# Fitting an antibody Fv to an Arm DNA-binding domain

This site asks a binder to cover hydrophobic side chains while also satisfying the charges and hydrogen-bonding groups scattered among them. It belongs to an Arm DNA-binding domain-containing protein from Sphingomonadaceae, and the sequence shown may be one domain of that protein. All structures and binding outcomes here come from computation, and none has been measured.

Target: MPSDRPGLAGKTTILTYIQINAAKPREKAWTLSDSQSLYLVIQPNGSKLWRFNYRFLDKQKKLHLGGWPTISLAEARARRDEAKKKIANGIDPALDKKRARIAANGLPAMIGPVS

Starting antibody Fv: VH: EVQLVQSGAEVKKPGASVKVSCKASGYTFKYYEMYWVRQAPGQGLEWIGEIYPYDGKTNFNEKFKSRATLTVDTSTSTAYLELSSLRSEDTAVYYCARFDEGIYWGQGTLVTVSS VL: DIQMTQSPSSLSASVGDRVTITCKASQNINNALAWFQQKPGKAPKGLIYSASTLQSGVPSRFSGSGSGTDFTLTISSLQPEDFATYYCQQLLNTPYTFGQGTKVEIK

Computed backbone of the complex, before any changes:
């Protein structure tokens, strides 16, 4: 079954800043892929959210890297690269992000079940 | 400040190859695509192709795909265009450019192909 | 391929005039359009990207508008340094094509 891609993508695996700005919301959420499992989710309300797909301990996981345009394409690529380094060192970047968020909010640090 | 500095002018005979360099500074080289464009004397602009330095992935204008090679050296922040089987109609100024998060052009490299 | 057609191909204007250049795409490109200025013997200089976003360091007399297929570059008060050729380029789909150019000459 052929994939029905939106009319924006002449190339489907590398994004440009201008292509992201040109992306319009649709009835359902849809995505634009960059390289190395980074992608942008375009929500029906028009928000554009960076995500990174990865595997950790045999589980498929998604990491939220922030929203466009506050997080630029280059920043999203950098955050994906940082997450990849954590995975290579045996650290789940999703767990590390939760600890950093809890500490920044002034709550007692609550390490995940296995930490 | 973003800067793109290209190698000097070249004179070539038909059938030869040329390799133009483009050294980038003022930004994180690996996270921005590098575009190559040419302009024949007295003519308009023509997109040749692009390379994403992070993974070396390329896209080409079909016109150049069989003769053009795009490479990068991320350790020196330098992009390269090699054009083979040169013809007289390849005489042009060759530019590197970055079009993401602003528009930046190299100073251009004149390549003259004459018998 | 998406064809980009500029008009006019050339124009003559006086310092202080309002100058309007148009660019038409052969199909919908949303706002994926850039404008460039080029003076003889020089590299192009970016003016506007994403149809209407002014490049840093470009004077505010330059503005861009349009979406879809019809785009306009406006110079609100032409200055002597604005004597140049102007190009549009679509950046939605490869190959990333340019307009033929519009030469702006000072009367």
């Amino acid at each position: 079954m052929p994939s029905d891609r939106p009319g924006l993508a002449g190339k489907t695996t590398i994004l440009t800043y201008i292509q992201i700005n040109a992306a319009k919301p649709r009835e359902k959420a849809w995505t634009l892929s960059d390289s190395q499992s980074l992608y942008l989710v375009i929500q029906p309300n028009g928000s554009k959210l960076w995500r990174f797909n990865y595997r950790f301990l045999d589980k498929q996981k998604k990491l939220h890297l922030g929203g466009w345009p506050t997080i630029s394409l280059a920043e999203a690529r950098a955050r994906r690269d940082e997450a990849k380094k954590k995975i290579a060192n045996g650290i789940d970047p999703a767990l590390d992000k939760k600890r950093a968020r809890i500490a920044a909010n002034g709550l007692p640090a609550m390490i995940g079940p296995v930490s | 400040e973003v800067q793109l500095v290209q190698s000097g002018a070249e004179v070539k005979k038909p059938g030869a190859s040329v390799k133009v360099s483009c050294k980038a500074s003022g930004y994180t080289f690996k996270y921005y695509e590098m575009y190559w464009v040419r302009q024949a004397p007295g003519q308009g602009l023509e997109w040749i192709g692009e390379i994403y330095p992070y993974d070396g992935k390329t896209n080409f204008n079909e016109k150049f795909k069989s003769r053009a090679t795009l490479t990068v050296d991320t350790s020196t922040s330098t992009a390269y265009l090699e054009l083979s089987s040169l013809r007289s109609e390849d005489t042009a100024v060759y530019y590197c450019a970055r079009f993401d998060e602003g528009i930046y052009w190299g100073q251009g490299t004149l390549v003259t192909v004459s018998s | 391929d998406i064809q980009m057609t500029q008009s006019p191909s050339s124009l003559s204007a006086s310092v202080g005039d309002r100058v309007t250049i148009t660019c038409k795409a052969s199909q919908n490109i949303n706002n994926a359009l850039a404008w460039f200025q080029q003076k003889p013997g020089k590299a192009p200089k970016g003016l506007i990207y994403s149809a209407s976003t002014l490049q840093s360091g470009v004077p505010s007399r330059f503005s861009g508008s349009g979406s879809g297929t019809d785009f306009t570059l406006t110079i609100s008060s032409l200055q002597p340094e604005d004597f140049a050729t102007y190009y549009c380029q679509q950046l939605l789909n490869t190959p990333y094509t340019f307009g033929q150019g519009t030469k702006v000459e000072i009367k």

Numbering runs sequentially along each chain. Binder residues are marked heavy or light, and all others belong to the target. Each mutant is made from, and compared with, the parent sequence, meaning the best design so far.

## The heavy loops and CDR-L1

Q: Heavy Tyr32 rests on Ala74, while heavy Asp100 lies against Thr16 and Tyr17 and hydrogen-bonds to the Tyr17 backbone. Is predicted binding up, down or flat after heavy p.Tyr32Phe/p.Asp100Met?

A: Far down, with no reliable bound structure. Methionine cannot replace the carboxylate's hydrogen bond, which may matter, but the two substitutions cannot be judged separately.

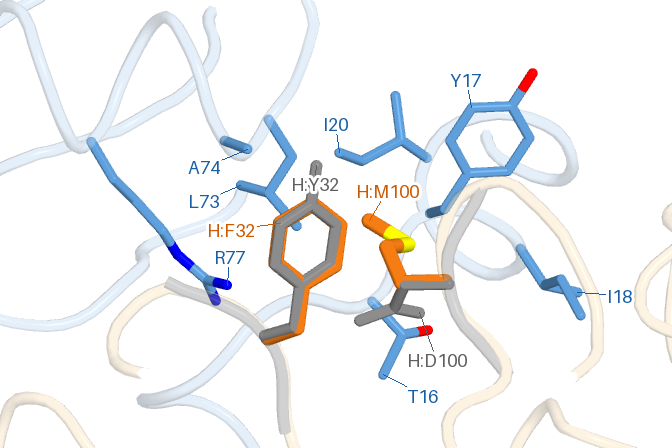
Heavy p.Tyr32Phe/p.Asp100Met laid over the parent pose near Thr16, Tyr17 and Ala74, with old side chains gray, new ones orange and target residues blue. In every panel, a dashed line is a polar contact in that particular model; the description keeps to bonds found in a majority of the models.

Q: Heavy Tyr54 contacts Gln36 and hydrogen-bonds to Asp81, while light Asn31 grazes Asn21 and Ala22. What does heavy p.Tyr54Ser/light p.Asn31Trp do to modelled binding?

A: It enhances it, and this mutant becomes the parent sequence. Heavy Ser54 bonds to Gln36, and light Trp31 covers Ala22 and Lys24. Heavy Tyr52 also gains a bond to Arg80, and heavy Asp55 one to Gln36. A smaller residue at heavy 54 may let its loop settle, though either substitution could be responsible.

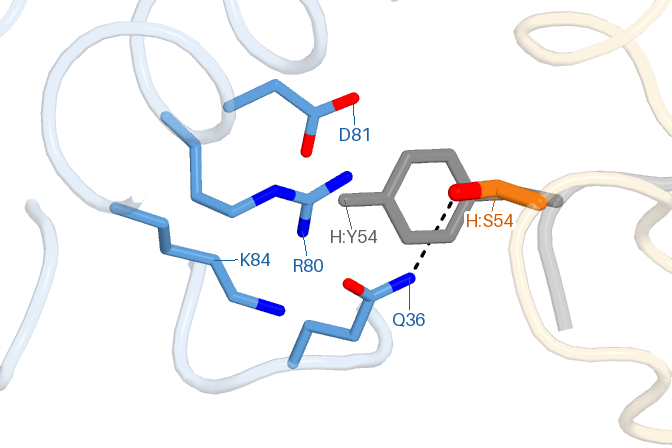
Heavy p.Tyr54Ser with Gln36, Arg80, Asp81 and Lys84.

Q: Heavy Tyr52 lies against Ile14, Ser35 and Arg77 and hydrogen-bonds to Arg77 and Arg80. Heavy Asp100 still bonds to the Tyr17 backbone. Is heavy p.Tyr52Val/p.Asp100Asn positive, negative or null for predicted affinity?

A: Strongly negative, most likely, as no dependable complex emerges. Valine lacks tyrosine's reach and hydroxyl, a plausible cause, although the charge lost at heavy 100 could contribute.

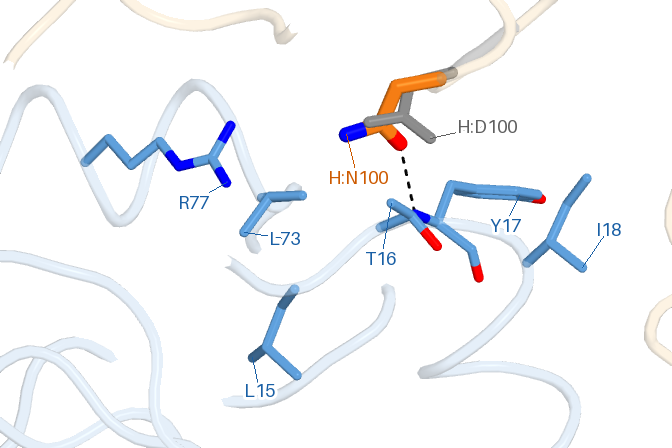
Heavy p.Asp100Asn with Thr16, Tyr17, Ile18 and Arg77.

Q: Heavy Asp55 hydrogen-bonds to Ser35 and Gln36. Should I prioritize heavy p.Asp55Tyr when choosing binders to make?

A: No, predicted binding falls steeply, and the binder cannot be placed with confidence. In this parent sequence, the ring apparently finds no way to make up for the compact carboxylate's bonds.

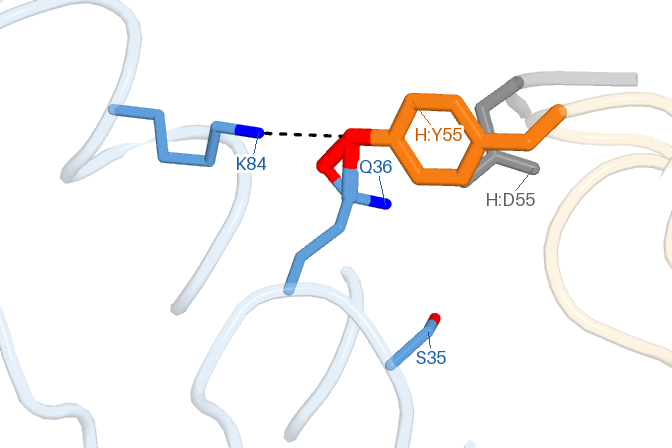
Heavy p.Asp55Tyr with Ser35, Gln36 and Lys84.

## CDR-L3, CDR-H1 and their neighbours

Q: Light Asn93 touches Leu8 and bonds to the Gly7 backbone, while light Tyr96 bonds to Gln19. Is light p.Asn93Leu/p.Tyr96His expected to bind more tightly or more loosely than the parent sequence?

A: Much more loosely, and the bound arrangement is uncertain. Leucine cannot make the side-chain bond, and histidine is shorter and more polar than tyrosine. Which change matters is unresolved.

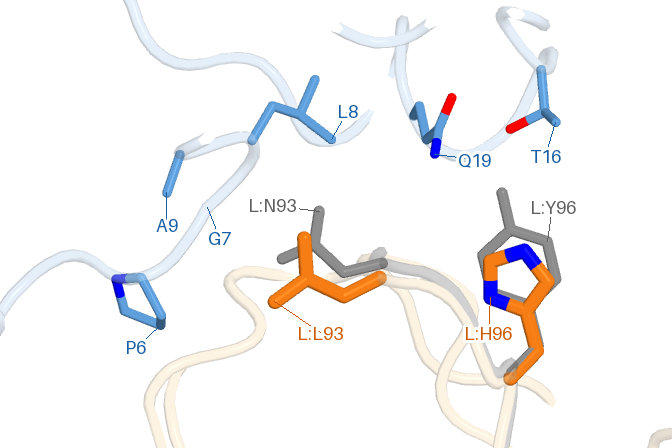
Light p.Asn93Leu/p.Tyr96His laid over the parent pose near Gly7, Leu8 and Gln19.

Q: Heavy Glu33 touches Ile14 and Thr16 and forms a salt bridge with Arg77. Does heavy p.Glu33Asn send predicted binding up or down, or leave it flat?

A: Up, and the substitution is carried forward. Heavy Asn33 hydrogen-bonds to both Arg77 and the Leu15 backbone. Heavy Asn59 gains a bond to Thr13, while the heavy Lys30 salt bridge to Asp81 and the bonds from heavy Tyr52 to Arg77 and heavy Ser54 to Gln36 disappear. A neutral amide can both donate and accept hydrogen bonds, and it probably costs less to bury beside Ile14 than a charge does.

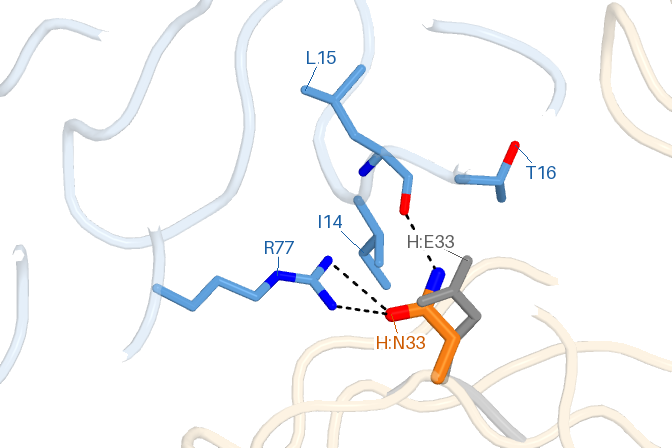
Heavy p.Glu33Asn with Ile14, Leu15, Thr16 and Arg77.

Q: Light Leu33 has no lasting contact with the target. How does light p.Leu33Gly affect computed binding?

A: It leaves it about unchanged, so the parent sequence stays. Glycine makes no contact either, and the small gains and losses elsewhere seem to cancel.

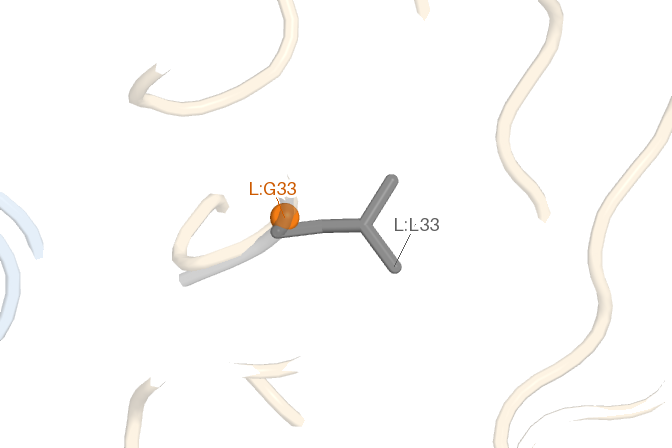
Light p.Leu33Gly, with no target residue near enough to draw.

Q: Heavy Glu50 sits against Ile14. Would you rate heavy p.Glu50Lys positive, negative or null for predicted affinity?

A: Strongly negative, most likely, with no trustworthy model of the complex. Reversing the charge may be unfavorable near a patch that includes Arg77, though the one known contact does not establish this.

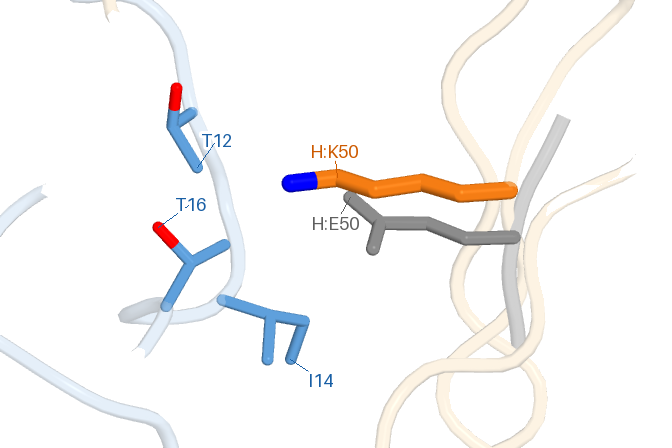
Heavy p.Glu50Lys with Thr12, Ile14 and Thr16.

Q: Heavy Tyr32 rests on Ala74, and light Tyr96 bonds to Gln19. Does heavy p.Tyr32Leu/light p.Tyr96Phe deserve priority?

A: Not particularly, since predicted binding is about the same, and it is not kept. Heavy Leu32 still covers Ala74, while light Phe96 only brushes Gln19. Neither hydroxyl seems essential, which makes heavy Asp100 and light Asn93 the likelier suspects in the earlier pairs that changed these tyrosines.

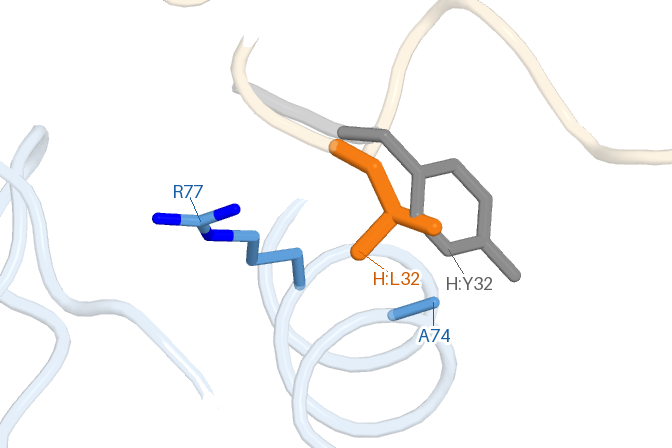
Heavy p.Tyr32Leu with Ala74 and Arg77.

Q: Heavy Tyr31 spans Ala74, Arg77, Ala78 and Asp81, bonding to Asp81 and, through its backbone, to Arg77. Heavy Asp100 now only grazes Tyr17. Is heavy p.Tyr31Ile/p.Asp100Leu a tighter or looser binder in the model?

A: Far looser, with no convincing bound structure. Isoleucine offers neither a broad ring to lay along the helix nor a hydroxyl for Asp81. However, every mutant that replaces heavy Asp100 fares badly, so the blame may be shared.

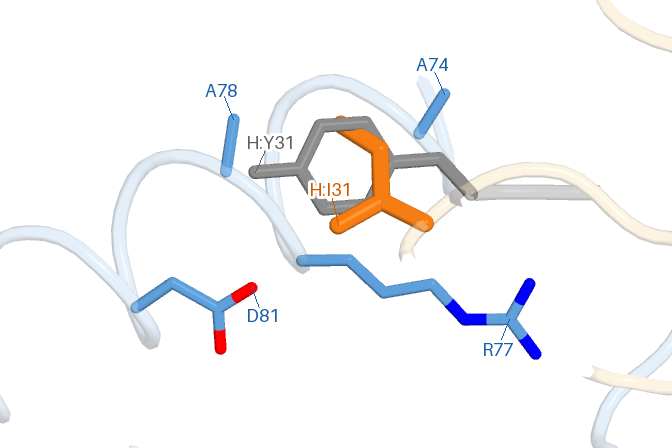
Heavy p.Tyr31Ile with Ala74, Arg77, Ala78 and Asp81.

## CDR-H2 and the light-chain contacts

Q: Heavy Asp55 bonds to both Ser35 and Gln36. Up, down or flat: predicted binding after heavy p.Asp55Gln?

A: Down. Heavy Gln55 keeps the Gln36 bond but loses Ser35. Heavy Lys57 also leaves Ser35, and heavy Asn59 loses its Thr13 bond. The longer, neutral side chain probably fits this pair of partners less well.

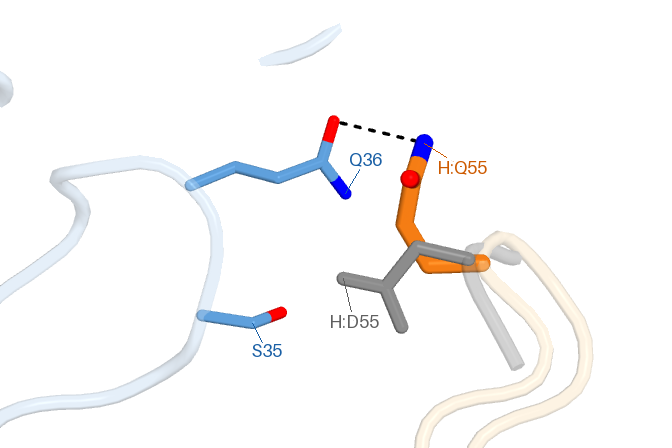
Heavy p.Asp55Gln with Ser35 and Gln36.

Q: Heavy Tyr32 contacts Ala74, and light Leu91 contacts Ile18. What is heavy p.Tyr32Asp/light p.Leu91Tyr predicted to do to binding?

A: It impairs it severely, leaving no credible docked structure. One substitution puts a charge against a methyl group, and the other may crowd Ile18. Either could account for the loss.

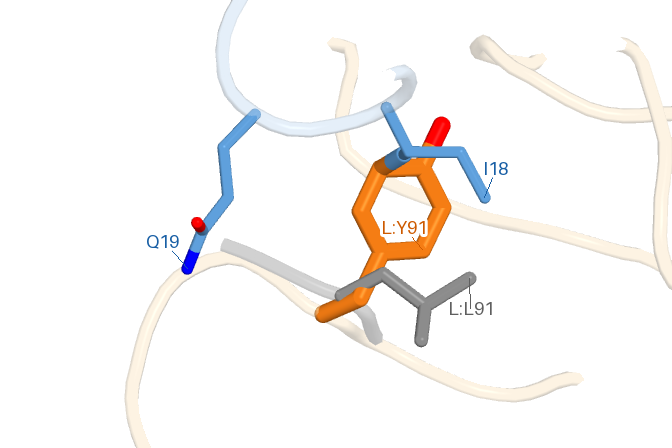
Light p.Leu91Tyr with Ile18 and Gln19.

Q: Heavy Tyr52 lies on Ile14 and Arg77 and bonds to Arg80, while heavy Asp55 holds Ser35 and Gln36. How does heavy p.Tyr52Lys/p.Asp55Tyr rate for expected affinity?

A: Strongly negative, most likely. Heavy Lys52 gains a salt bridge to Asp34 and a bond to Ser35, but it brings a positive charge close to Arg77 and Arg80. Heavy Tyr55 touches Gln36 and bonds to Asp81. Repulsion may outweigh these new bonds, though heavy Tyr55 alone also scores poorly in an earlier parent sequence.

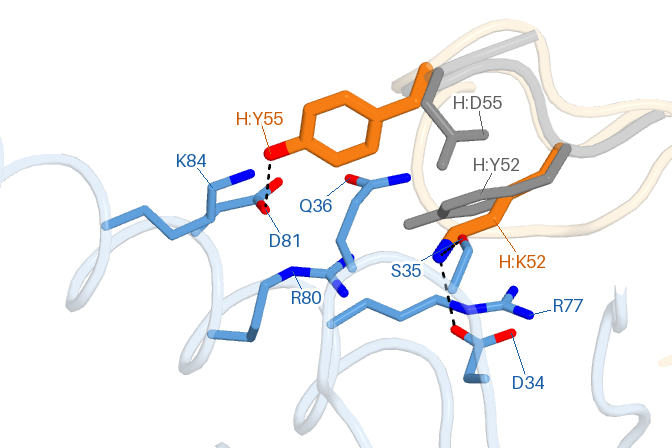
Heavy p.Tyr52Lys/p.Asp55Tyr with Asp34, Ser35, Gln36, Arg77, Arg80 and Asp81.

Q: Light Ser50 bonds to Asn21. Light Leu92 covers Gly7 and Leu8, and its backbone bonds to Gln19. Should light p.Ser50Gly/p.Leu92Gln be a priority to make?

A: No, predicted binding drops sharply. Light Gly50 and light Gln92 make only glancing contact with Asn21 and Gln19 respectively, and light Asn30 loses its Ala22 backbone bond and its Lys24 contact. Removing a hydroxyl and a hydrophobic contact together appears to loosen this whole edge.

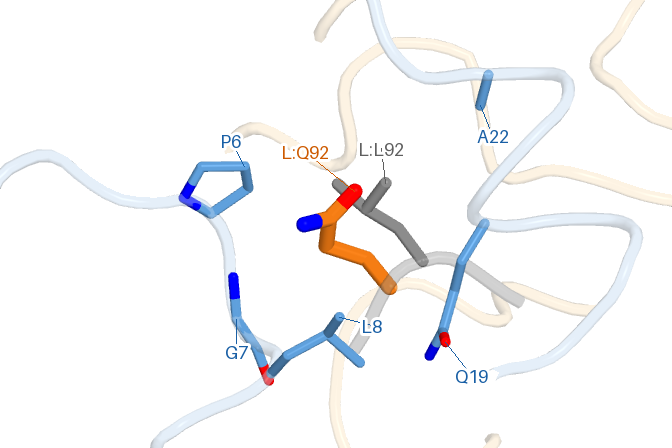
Light p.Leu92Gln with Gly7, Leu8, Gln19 and Ala22.

Q: Heavy Ser54 now makes only faint contact with Gln36 and Asp81. Light Trp31 covers Asn21, Ala22 and Lys24 and bonds to the Asn21 backbone. Is heavy p.Ser54Arg/light p.Trp31Asn predicted to be tighter or looser?

A: Tighter, and it becomes the parent sequence. Heavy Arg54 forms a salt bridge with Asp81, despite the like charge of Arg80 nearby. Light Asn31, the starting residue, touches just Ala22. The salt bridge is the likeliest source of the gain, although it is not tested alone, and the tryptophan appears dispensable.

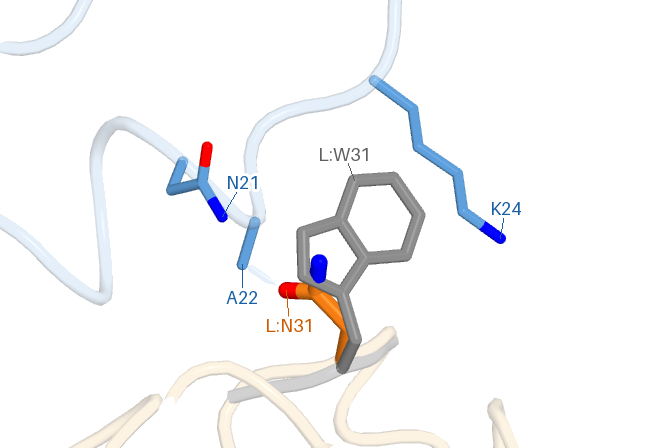
Light p.Trp31Asn with Asn21, Ala22 and Lys24.

Q: Heavy Asp55 still bonds to Ser35 and Gln36, while light Asn93 now only skims Gly7 and Leu8. Is modelled binding up, down or flat after heavy p.Asp55Tyr/light p.Asn93Glu?

A: About flat, and the parent sequence stays. Heavy Tyr55 lies against Gln36 and bonds to Asp81, while light Glu93 hardly meets Leu8. Heavy Arg54 no longer sits close to Arg80 or packs against Asp81. The cost of tyrosine at heavy 55 seems to depend on the surrounding sequence, for reasons the contacts do not settle.

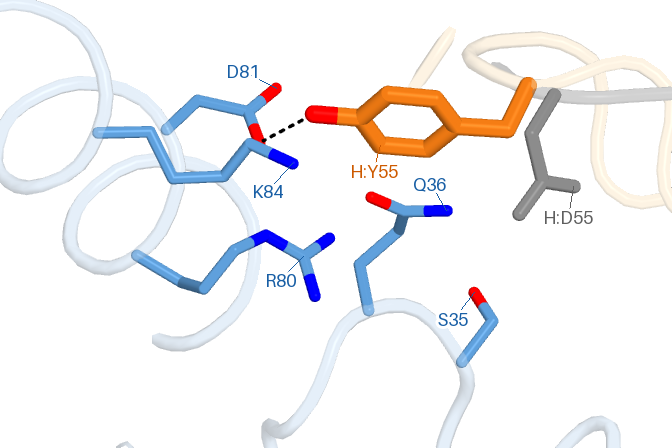
Heavy p.Asp55Tyr with Ser35, Gln36, Arg80, Asp81 and Lys84.

## What the target wants

The best design overall differs from the start by heavy p.Glu33Asn/p.Tyr54Arg. It has a confidently modelled interface and is predicted to bind far better.

Final design: VH: EVQLVQSGAEVKKPGASVKVSCKASGYTFKYYNMYWVRQAPGQGLEWIGEIYPRDGKTNFNEKFKSRATLTVDTSTSTAYLELSSLRSEDTAVYYCARFDEGIYWGQGTLVTVSS VL: DIQMTQSPSSLSASVGDRVTITCKASQNINNALAWFQQKPGKAPKGLIYSASTLQSGVPSRFSGSGSGTDFTLTISSLQPEDFATYYCQQLLNTPYTFGQGTKVEIK

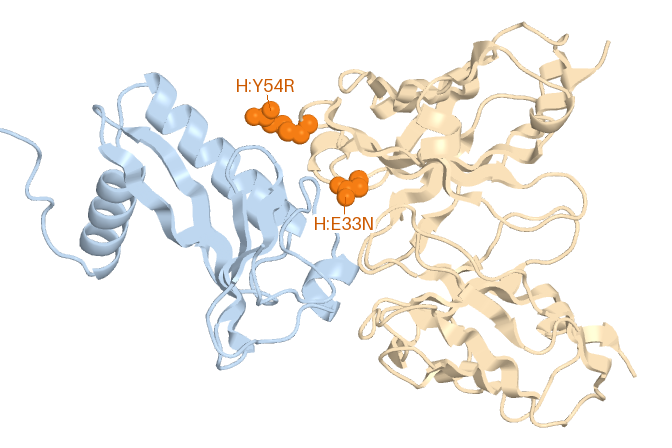
The whole final complex, with the target pale blue, the binder pale orange and side chains that differ from the start as orange spheres.

Around Ile14 and the Ala74–Asp81 helix, the predictions favor tyrosines at heavy 31 and 52, which combine broad packing with hydrogen bonds. They favor a neutral amide at heavy 33 for Arg77 and the Leu15 backbone, and an uncharged tyrosine or leucine at heavy 32 over Ala74. Arginine at heavy 54 pairs with Asp81, and aspartate is the most dependable choice at heavy 55 for Ser35 and Gln36.

On the other side, heavy Glu101 and light Tyr49 meet Tyr17. The predictions favor keeping the leucines at light 91 and 92 against Ile18 and Leu8, and the small polar light Asn30 and light Ser50 for the Ala22 backbone and Asn21.

They argue against lysine at heavy 50 or 52, a charge at heavy 32, extra bulk at light 91 and replacing heavy Asp100. Apart from heavy 50, these warnings rest on paired substitutions and are correspondingly less certain.